# Shaping a minibinder against a Nocardia acyl carrier protein

The target, an acyl carrier protein from Nocardia: HPVDPEPTPPGTATPEPLIATIRRIVAATVGIPAESIPPTADFNDLGLSSLLAIELRRALETRLSIAISTAELFRHPTVAALGAALSDRVAAVDSEEAS

The starting binder, 93 residues long: SSEDEEKVARLLDRVFSILEALYDYRKERPGKISEEEVKKMKNIFDRFDKVIFTAFRGGKEDELEKLLEEIELFENLEEALKALKEMAKLKKQ

The predicted pose of the binder on its target:
């Protein structure tokens, strides 16, 4: 198993795309399957409330190791928009960890 | 405008700072909050939830400021938040 010679070994950690990570965390927070969340669905339509937004923010900060304000979730209220808003911050952390 | 969006963002951050502090104090402790205070806080949360998803479309700054003032006037915010979460869990009003 660990002796595979090709450039895509099965055991190599590949970073999950940011959009997929956000979608999974949103799904867990509101209690629905991740595959039922289009990247353009408004968080309100998914059942996010102000109290759940606190939990979502904290879960995202923990997973992504960045600072996120709860207001940003309402400024960018879809998986796609939030991913775009967080992209540079997450990329900076990922470069630091990958070095 | 972007100035209006920044004002909305600051107002939301202030409200959420208070809510997060109350959320952090939701540990199991006996409360001495009246049913009237519970109902007032629930009303505030319900009104907040109605405006937050359109707050960045404009025209919501006055309502957000009013909600912030009402939250800051509560004498027992910690117990009000705890009671509101228990009422929401039971789905009863």
């Amino acid at each position: 198993h660990p002796v595979d010679p090709e450039p895509t070994p099965p055991g190599t950690a590949t970073p999950e795309p940011l959009i997929a990570t956000i979608r999974r965390i949103v799904a867990a927070t509101v209690g629905i399957p991740a595959e039922s969340i289009p990247p353009t669905a408004d968080f309100n339509d998914l059942g996010l409330s102000s109290l759940l937004a606190i939990e979502l923010r904290r879960a995202l900060e923990t997973r992504l190791s960045i600072a996120i304000s709860t207001a940003e979730l309402f400024r960018h209220p879809t998986v796609a928009a939030l991913g775009a808003a967080l992209s540079d911050r997450v990329a900076a952390v990922d470069s630091e960890e990958a070095s | 405008s972007s100035e209006d969006e920044e004002k909305v963002a600051r107002l939301l951050d202030r409200v959420f700072s208070i809510l997060e502090a109350l959320y952090d104090y939701r540990k199991e402790r006996p409360g001495k909050i009246s049913e009237e205070e519970v109902k007032k806080m629930k009303n505030i949360f319900d009104r907040f939830d109605k405006v937050i998803f359109t707050a960045f479309r404009g025209g919501k700054e006055d309502e957000l400021e009013k909600l912030l003032e009402e939250i800051e006037l509560f004498e027992n915010l910690e117990e009000a938040l705890k009671a509101l979460k228990e009422m929401a869990k039971l789905k009863k009003q």

The site was mostly helical, spanning target residues D42 to R58 and S69 to R75. It offered hydrophobic side chains (F43, L51, I54, F74), serines (S49, S50) and arginines (R57, R58, R75). The binder met it with its first two helices and the loop after the second.

All structures and binding outcomes here were predicted by computer, not measured. Each trial mutated the incumbent, the best design so far. Residues belong to the binder unless identified as the target's.

## The loop against target F74

Trial 1 made I52M+F56Q in the loop, where both old residues lay against target F74 and F56 also met target R75. The result was likely a poorer binder than the incumbent. Both replacements still touched target F74, and Q56 hydrogen-bonded to its backbone and to target N44. However, target R75 lost its packing partner and its salt bridges to E5 and E6, and F16 left target I54. The new bonds apparently could not compensate.

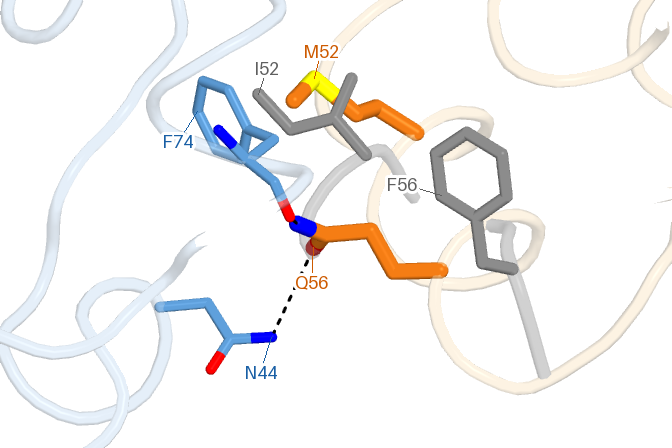
I52M+F56Q near target N44 and F74, with the old binder laid onto the new pose, old side chains in gray, new ones in orange and target residues in blue. Each close-up shows one of several predicted models, with close polar atoms joined by dashes; the text goes by what most predictions agree on, which may be fewer bonds.

Trial 2, I52A+T54V, shortened a neighbor of target F74 and replaced a threonine with no steady target contact. Benchmarked against the incumbent, it ranked about equally for predicted binding and was not kept. A52 still reached target F74, suggesting that bulk there was dispensable. Helix 1 traded the contacts of E6 and L12 for new ones through D13 and F16.

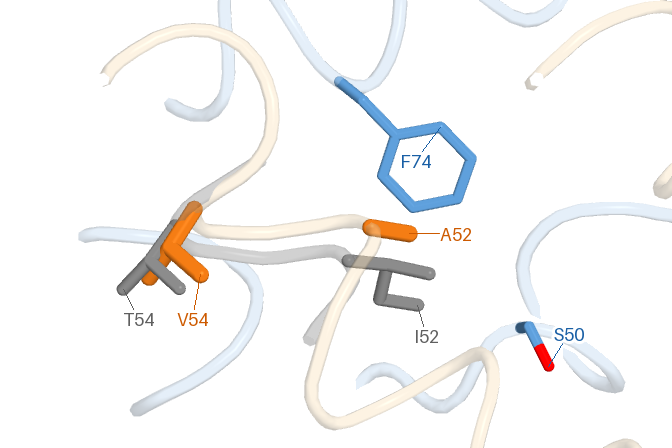
I52A+T54V with target S50 and F74.

Trial 3 was L19I+F53D. L19 in helix 1 only grazed target I54, whereas F53 in the loop nestled among target F43, N44, L48 and F74. The pair pushed predicted binding sharply downward, leaving no reliable pose. A carboxylate among largely nonpolar groups is costly to desolvate, making F53D the likelier cause.

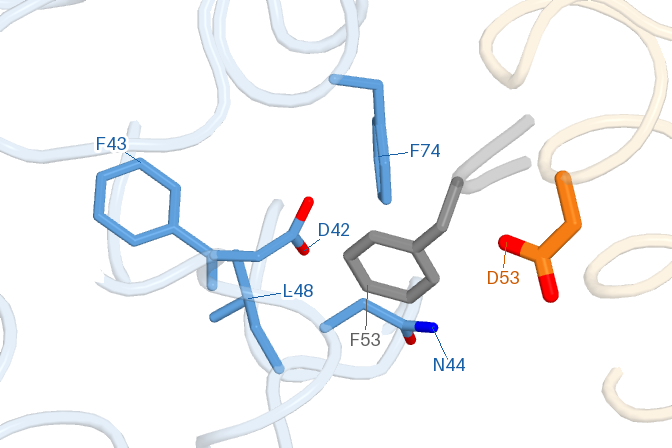
F53D with target F43, N44, L48 and F74.

## The two helices and the rim

Trial 4 combined E20L+I52A. E20 in helix 1 had touched target I54, formed salt bridges with target R57 and R58, and hydrogen-bonded to target T70; I52 had met target F74. The computed outcome for target engagement was a loss. L20 kept only target I54, A52 retained its partner, and the E6 and L12 contacts disappeared. Since trial 2 had tolerated A52, leucine perhaps fitted too poorly here to repay the lost polar bonds.

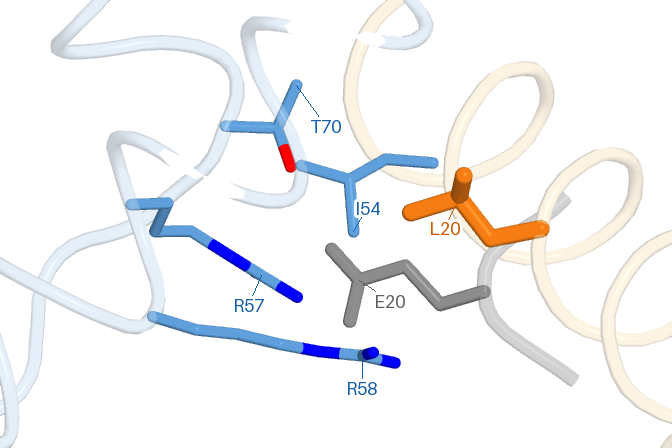
E20L with target I54, R57, R58 and T70.

Trial 5, D24N+D49G, removed two carboxylates. D24 had paired with target R58, while D49 in helix 2 had rested on target S49 and hydrogen-bonded to the backbone and side chain of target S50. Affinity was expected to fall steeply, and the binder could not be placed with confidence. Glycine cannot supply those side-chain bonds and tends to loosen helices, though the lost salt bridge may also have mattered.

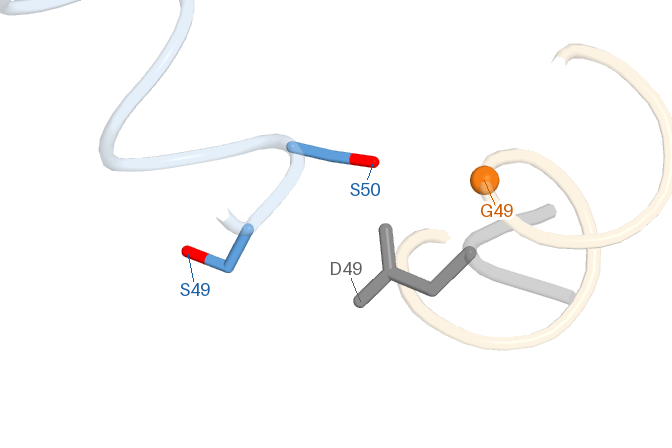
D49G with target S49 and S50.

Trial 6 introduced E5L+F48L. E5 had formed a salt bridge with target R75, and F48 in helix 2 had leaned on target S50. In the model, this variant seemed to bind more strongly, and it became the incumbent. L5 merely brushed target R75, the binder's L48 stayed on target S50, and D13 gained a hydrogen bond to target S69. Leucine favors helices and may have sat more comfortably, but neither mutation was tested alone.

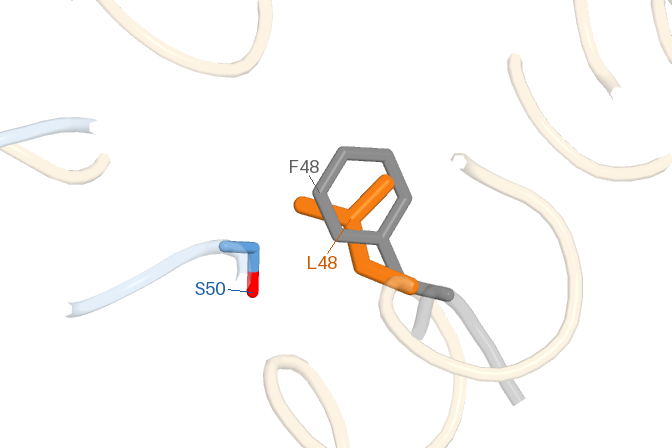
F48L with target S50.

Trial 7 made E20I+Y23I in helix 1. E20 had engaged target I54, R57, R58 and T70, while Y23 touched target L51 and hydrogen-bonded to target E55. This was likely a better binder than the incumbent, and it was carried forward. I20 rested on target I54, and I23 skimmed target L51 and I54. Branched hydrophobic side chains may have suited that patch, but the contacts, mostly losses, did not explain the gain.

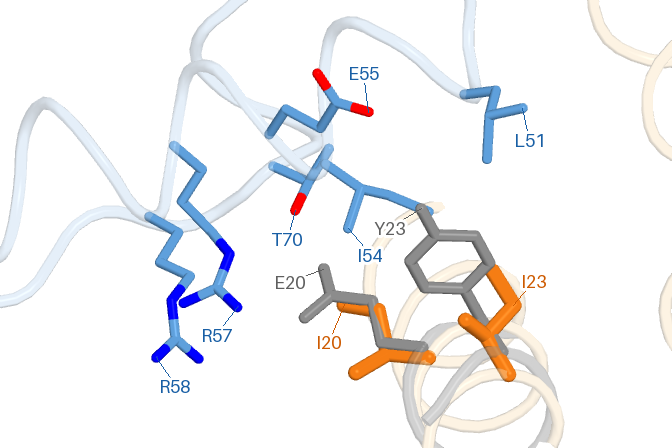
E20I+Y23I with target L51, I54, E55, R57, R58 and T70.

Trial 8, E6D+I52A, shortened the partners of target R75 and F74, respectively. Set against the incumbent, it ranked about level for predicted binding and was not adopted. Both contacts survived, and D13 added hydrogen bonds to the backbone of target T70 and A71. Again, position 52 appeared to need little bulk.

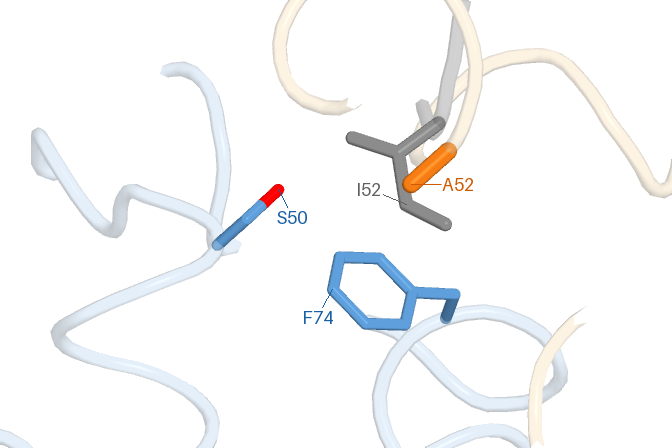
I52A with target S50 and F74.

## The phenylalanines across the face

Trial 9 was F16L+F53M. F16 in helix 1 had spanned target S50, I54, T70 and F74, and F53 had occupied the patch around target F43 and F74. Together the mutations drove predicted binding far down, with no dependable pose. Both replacements were hydrophobic, suggesting that ring size or shape mattered at one position or both.

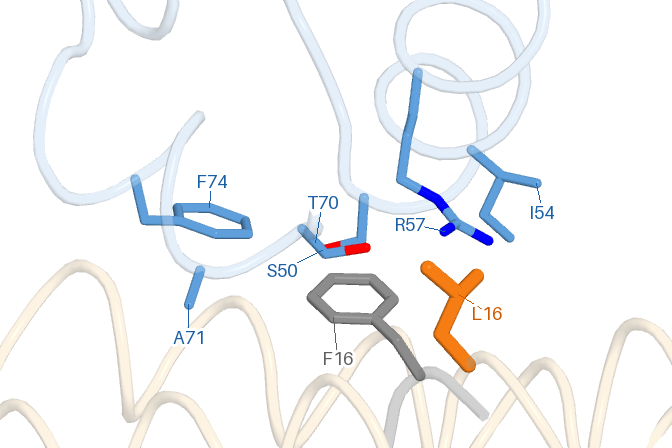
F16L with target S50, I54, T70 and F74.

Trial 10 paired F45Y+F56R. F45 in helix 2 had covered target S50, L51 and I54, and F56 had lain on target F74 and R75. The modelled outcome was a large loss, and the complex was too uncertain to read. Burying a hydroxyl, or bringing a positive charge beside target R75, could each have been responsible.

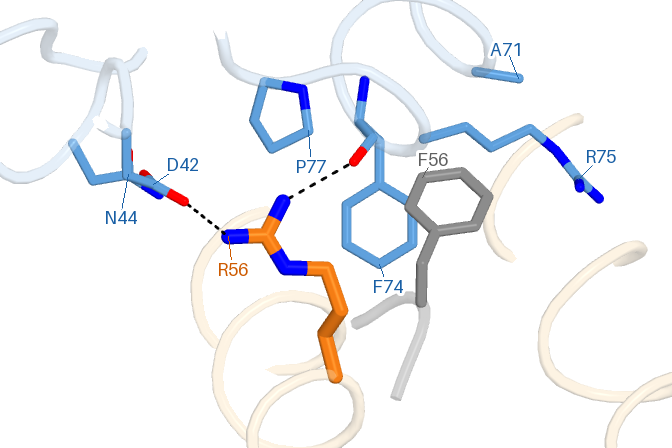
F56R with target N44, F74 and R75.

Trial 11, E6D+F53M, altered the acid paired with target R75 and the ring against target F43 and F74. Affinity was predicted to drop greatly, and no convincing pose emerged. Because trial 8 had tolerated D6, suspicion fell on M53, whose flexible chain probably could not replace a flat ring.

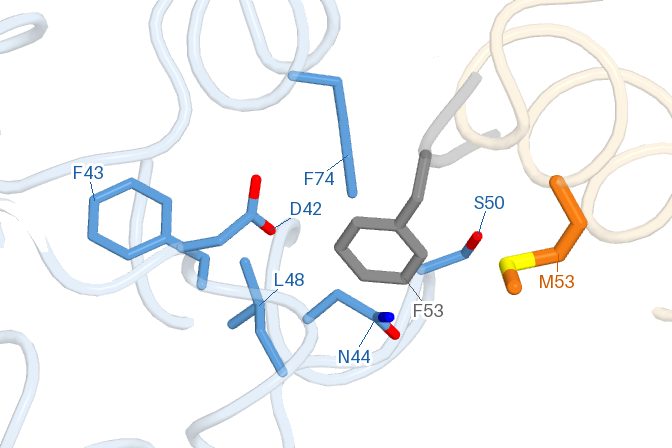
F53M near target F43, N44, L48 and F74, with the variant laid onto the earlier design's pose.

Trial 12 made L48G+F56Y, at residues touching target S50 and target F74 and R75, respectively. The variant seemed, by prediction, to bind far less strongly than the incumbent, and its placement was unreliable. Glycine may have removed packing and weakened helix 2, so tyrosine's own effect remained unclear.

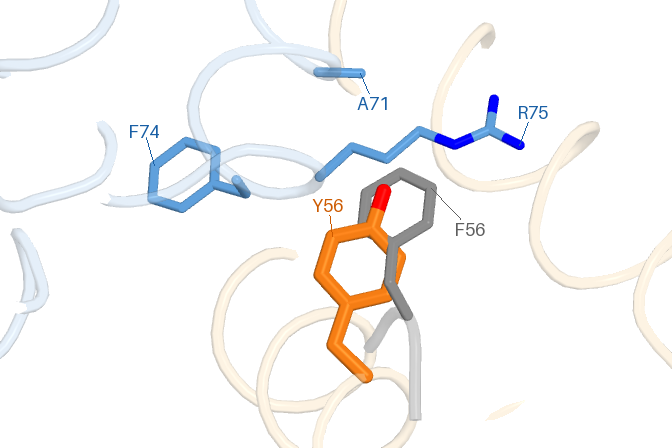
F56Y near target A71, F74 and R75, with the variant laid onto the earlier design's pose.

## The patches at target I54 and F43

Trial 13, I20E+F53K, returned glutamate to the position on target I54 and replaced the ring beside target F43. This was likely a much poorer binder than the incumbent. E20 recovered its salt bridges to target R57 and R58, but K53 made only glancing contact with target N44. The restored ion pairs apparently could not offset the lost aromatic packing.

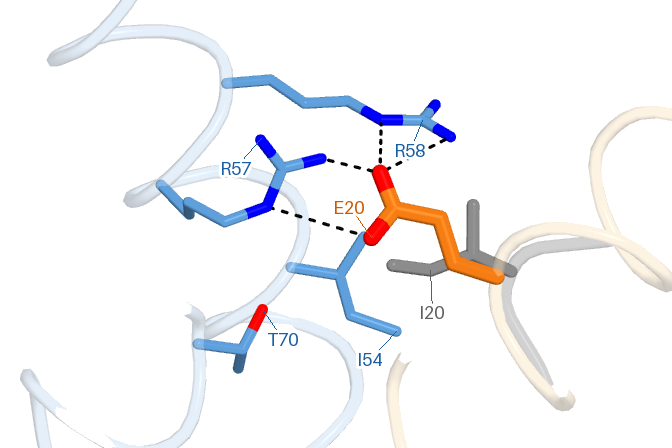
I20E with target I54, R57, R58 and T70.

Trial 14, I20V+I23A, trimmed the isoleucines facing target I54 and L51. Compared with the incumbent, it ranked far lower for predicted binding and gave no trustworthy pose. The patch may have needed more hydrophobic bulk, although the light contacts of I23 hardly accounted for so large an effect.

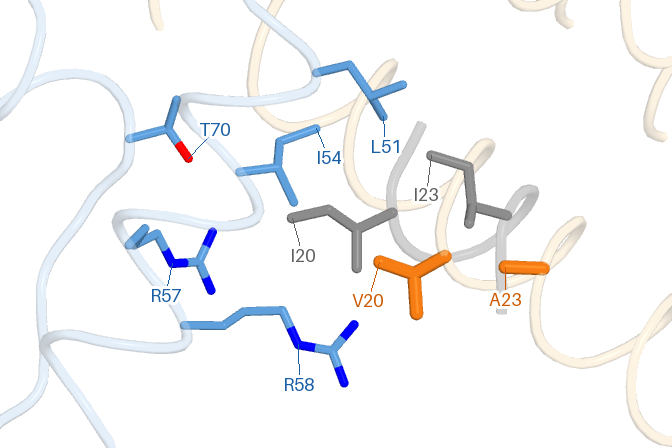
I20V+I23A with target L51, I54, R57 and R58.

Trial 15, F45I+F53R, replaced the rings over target L51 and target F43. It sent computed binding steeply downward, without a settled pose. Arginine's charge probably suited the nonpolar patch poorly, and isoleucine may have covered less surface at position 45.

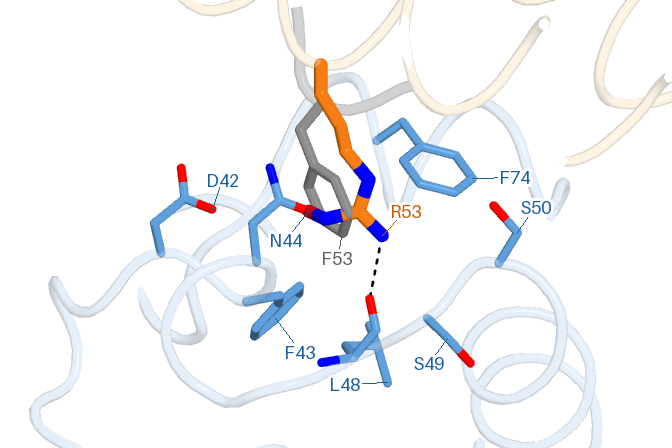
F53R with target D42, F43, N44, L48 and F74.

Trial 16 was L12E+F53Y. L12 in helix 1 had rested on target A71, and F53 on the patch around target F43. The predicted result for engagement was a heavy loss, with no interpretable pose. Both mutations added polar groups at largely nonpolar contacts, so either could have been the cause.

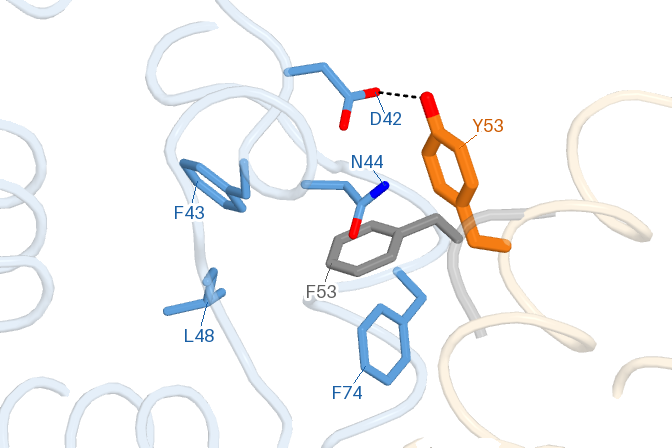
F53Y with target F43, N44, L48 and F74.

Trial 17, E6Q+F53I, neutralized the partner of target R75 and made the residue beside target F43 aliphatic. Affinity was expected to decrease sharply, and the binder's position was again uncertain. Isoleucine probably lacked the ring's reach, while glutamine could not form a salt bridge.

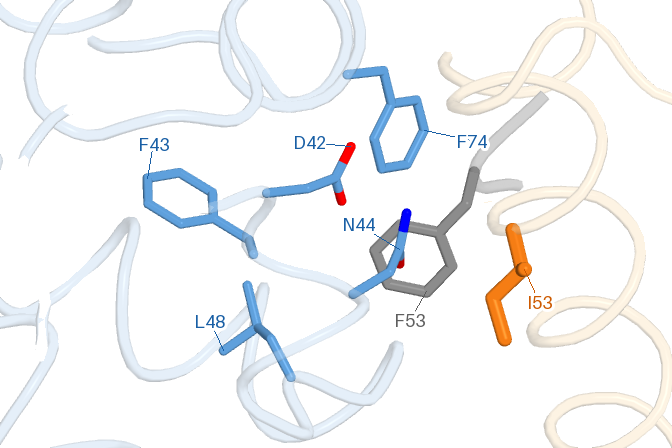
F53I with target F43, N44, L48 and F74.

## The interface as a whole

The best design came from trial 7 and carried E5L+E20I+Y23I+F48L. It ranked far above the start for predicted binding, with a confidently modelled interface.

Its sequence: SSEDLEKVARLLDRVFSILIALIDYRKERPGKISEEEVKKMKNIFDRLDKVIFTAFRGGKEDELEKLLEEIELFENLEEALKALKEMAKLKKQ

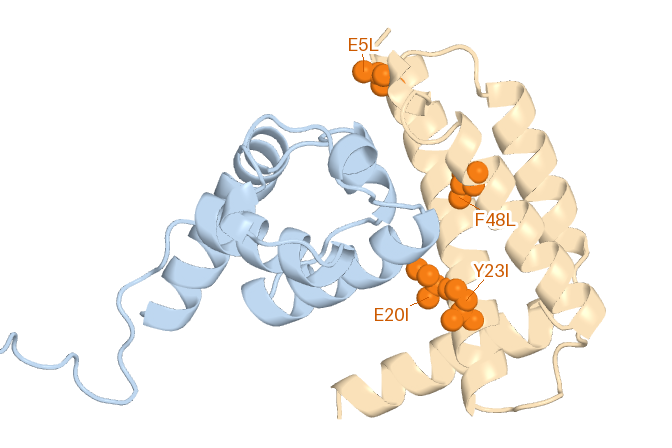
The final complex, with the target pale blue, the binder pale orange and side chains that differ from the start as orange spheres.

The predictions favored a face built on phenylalanines: F16 across target I54 and F74, F45 over target L51, F53 among target F43, L48 and F74, and F56 against target F74 and R75. The case was strongest for F53, where charged, aliphatic and tyrosine replacements all fared far worse, though always alongside another mutation.

Around those rings, they favored leucine at 48 (introduced with L5), isoleucines at 20 and 23 together, and retaining L12 on target A71. The remaining polar links ran from D49 to target S50, D13 to target S69, and an acid at 6 to target R75. Position 52 tolerated alanine, and the salt bridges from positions 5 and 20 were dispensable. By these predictions, the things to avoid were replacing the phenylalanines, putting charge into nonpolar contacts, shrinking I20 and I23 together, and placing glycine at 48 or 49.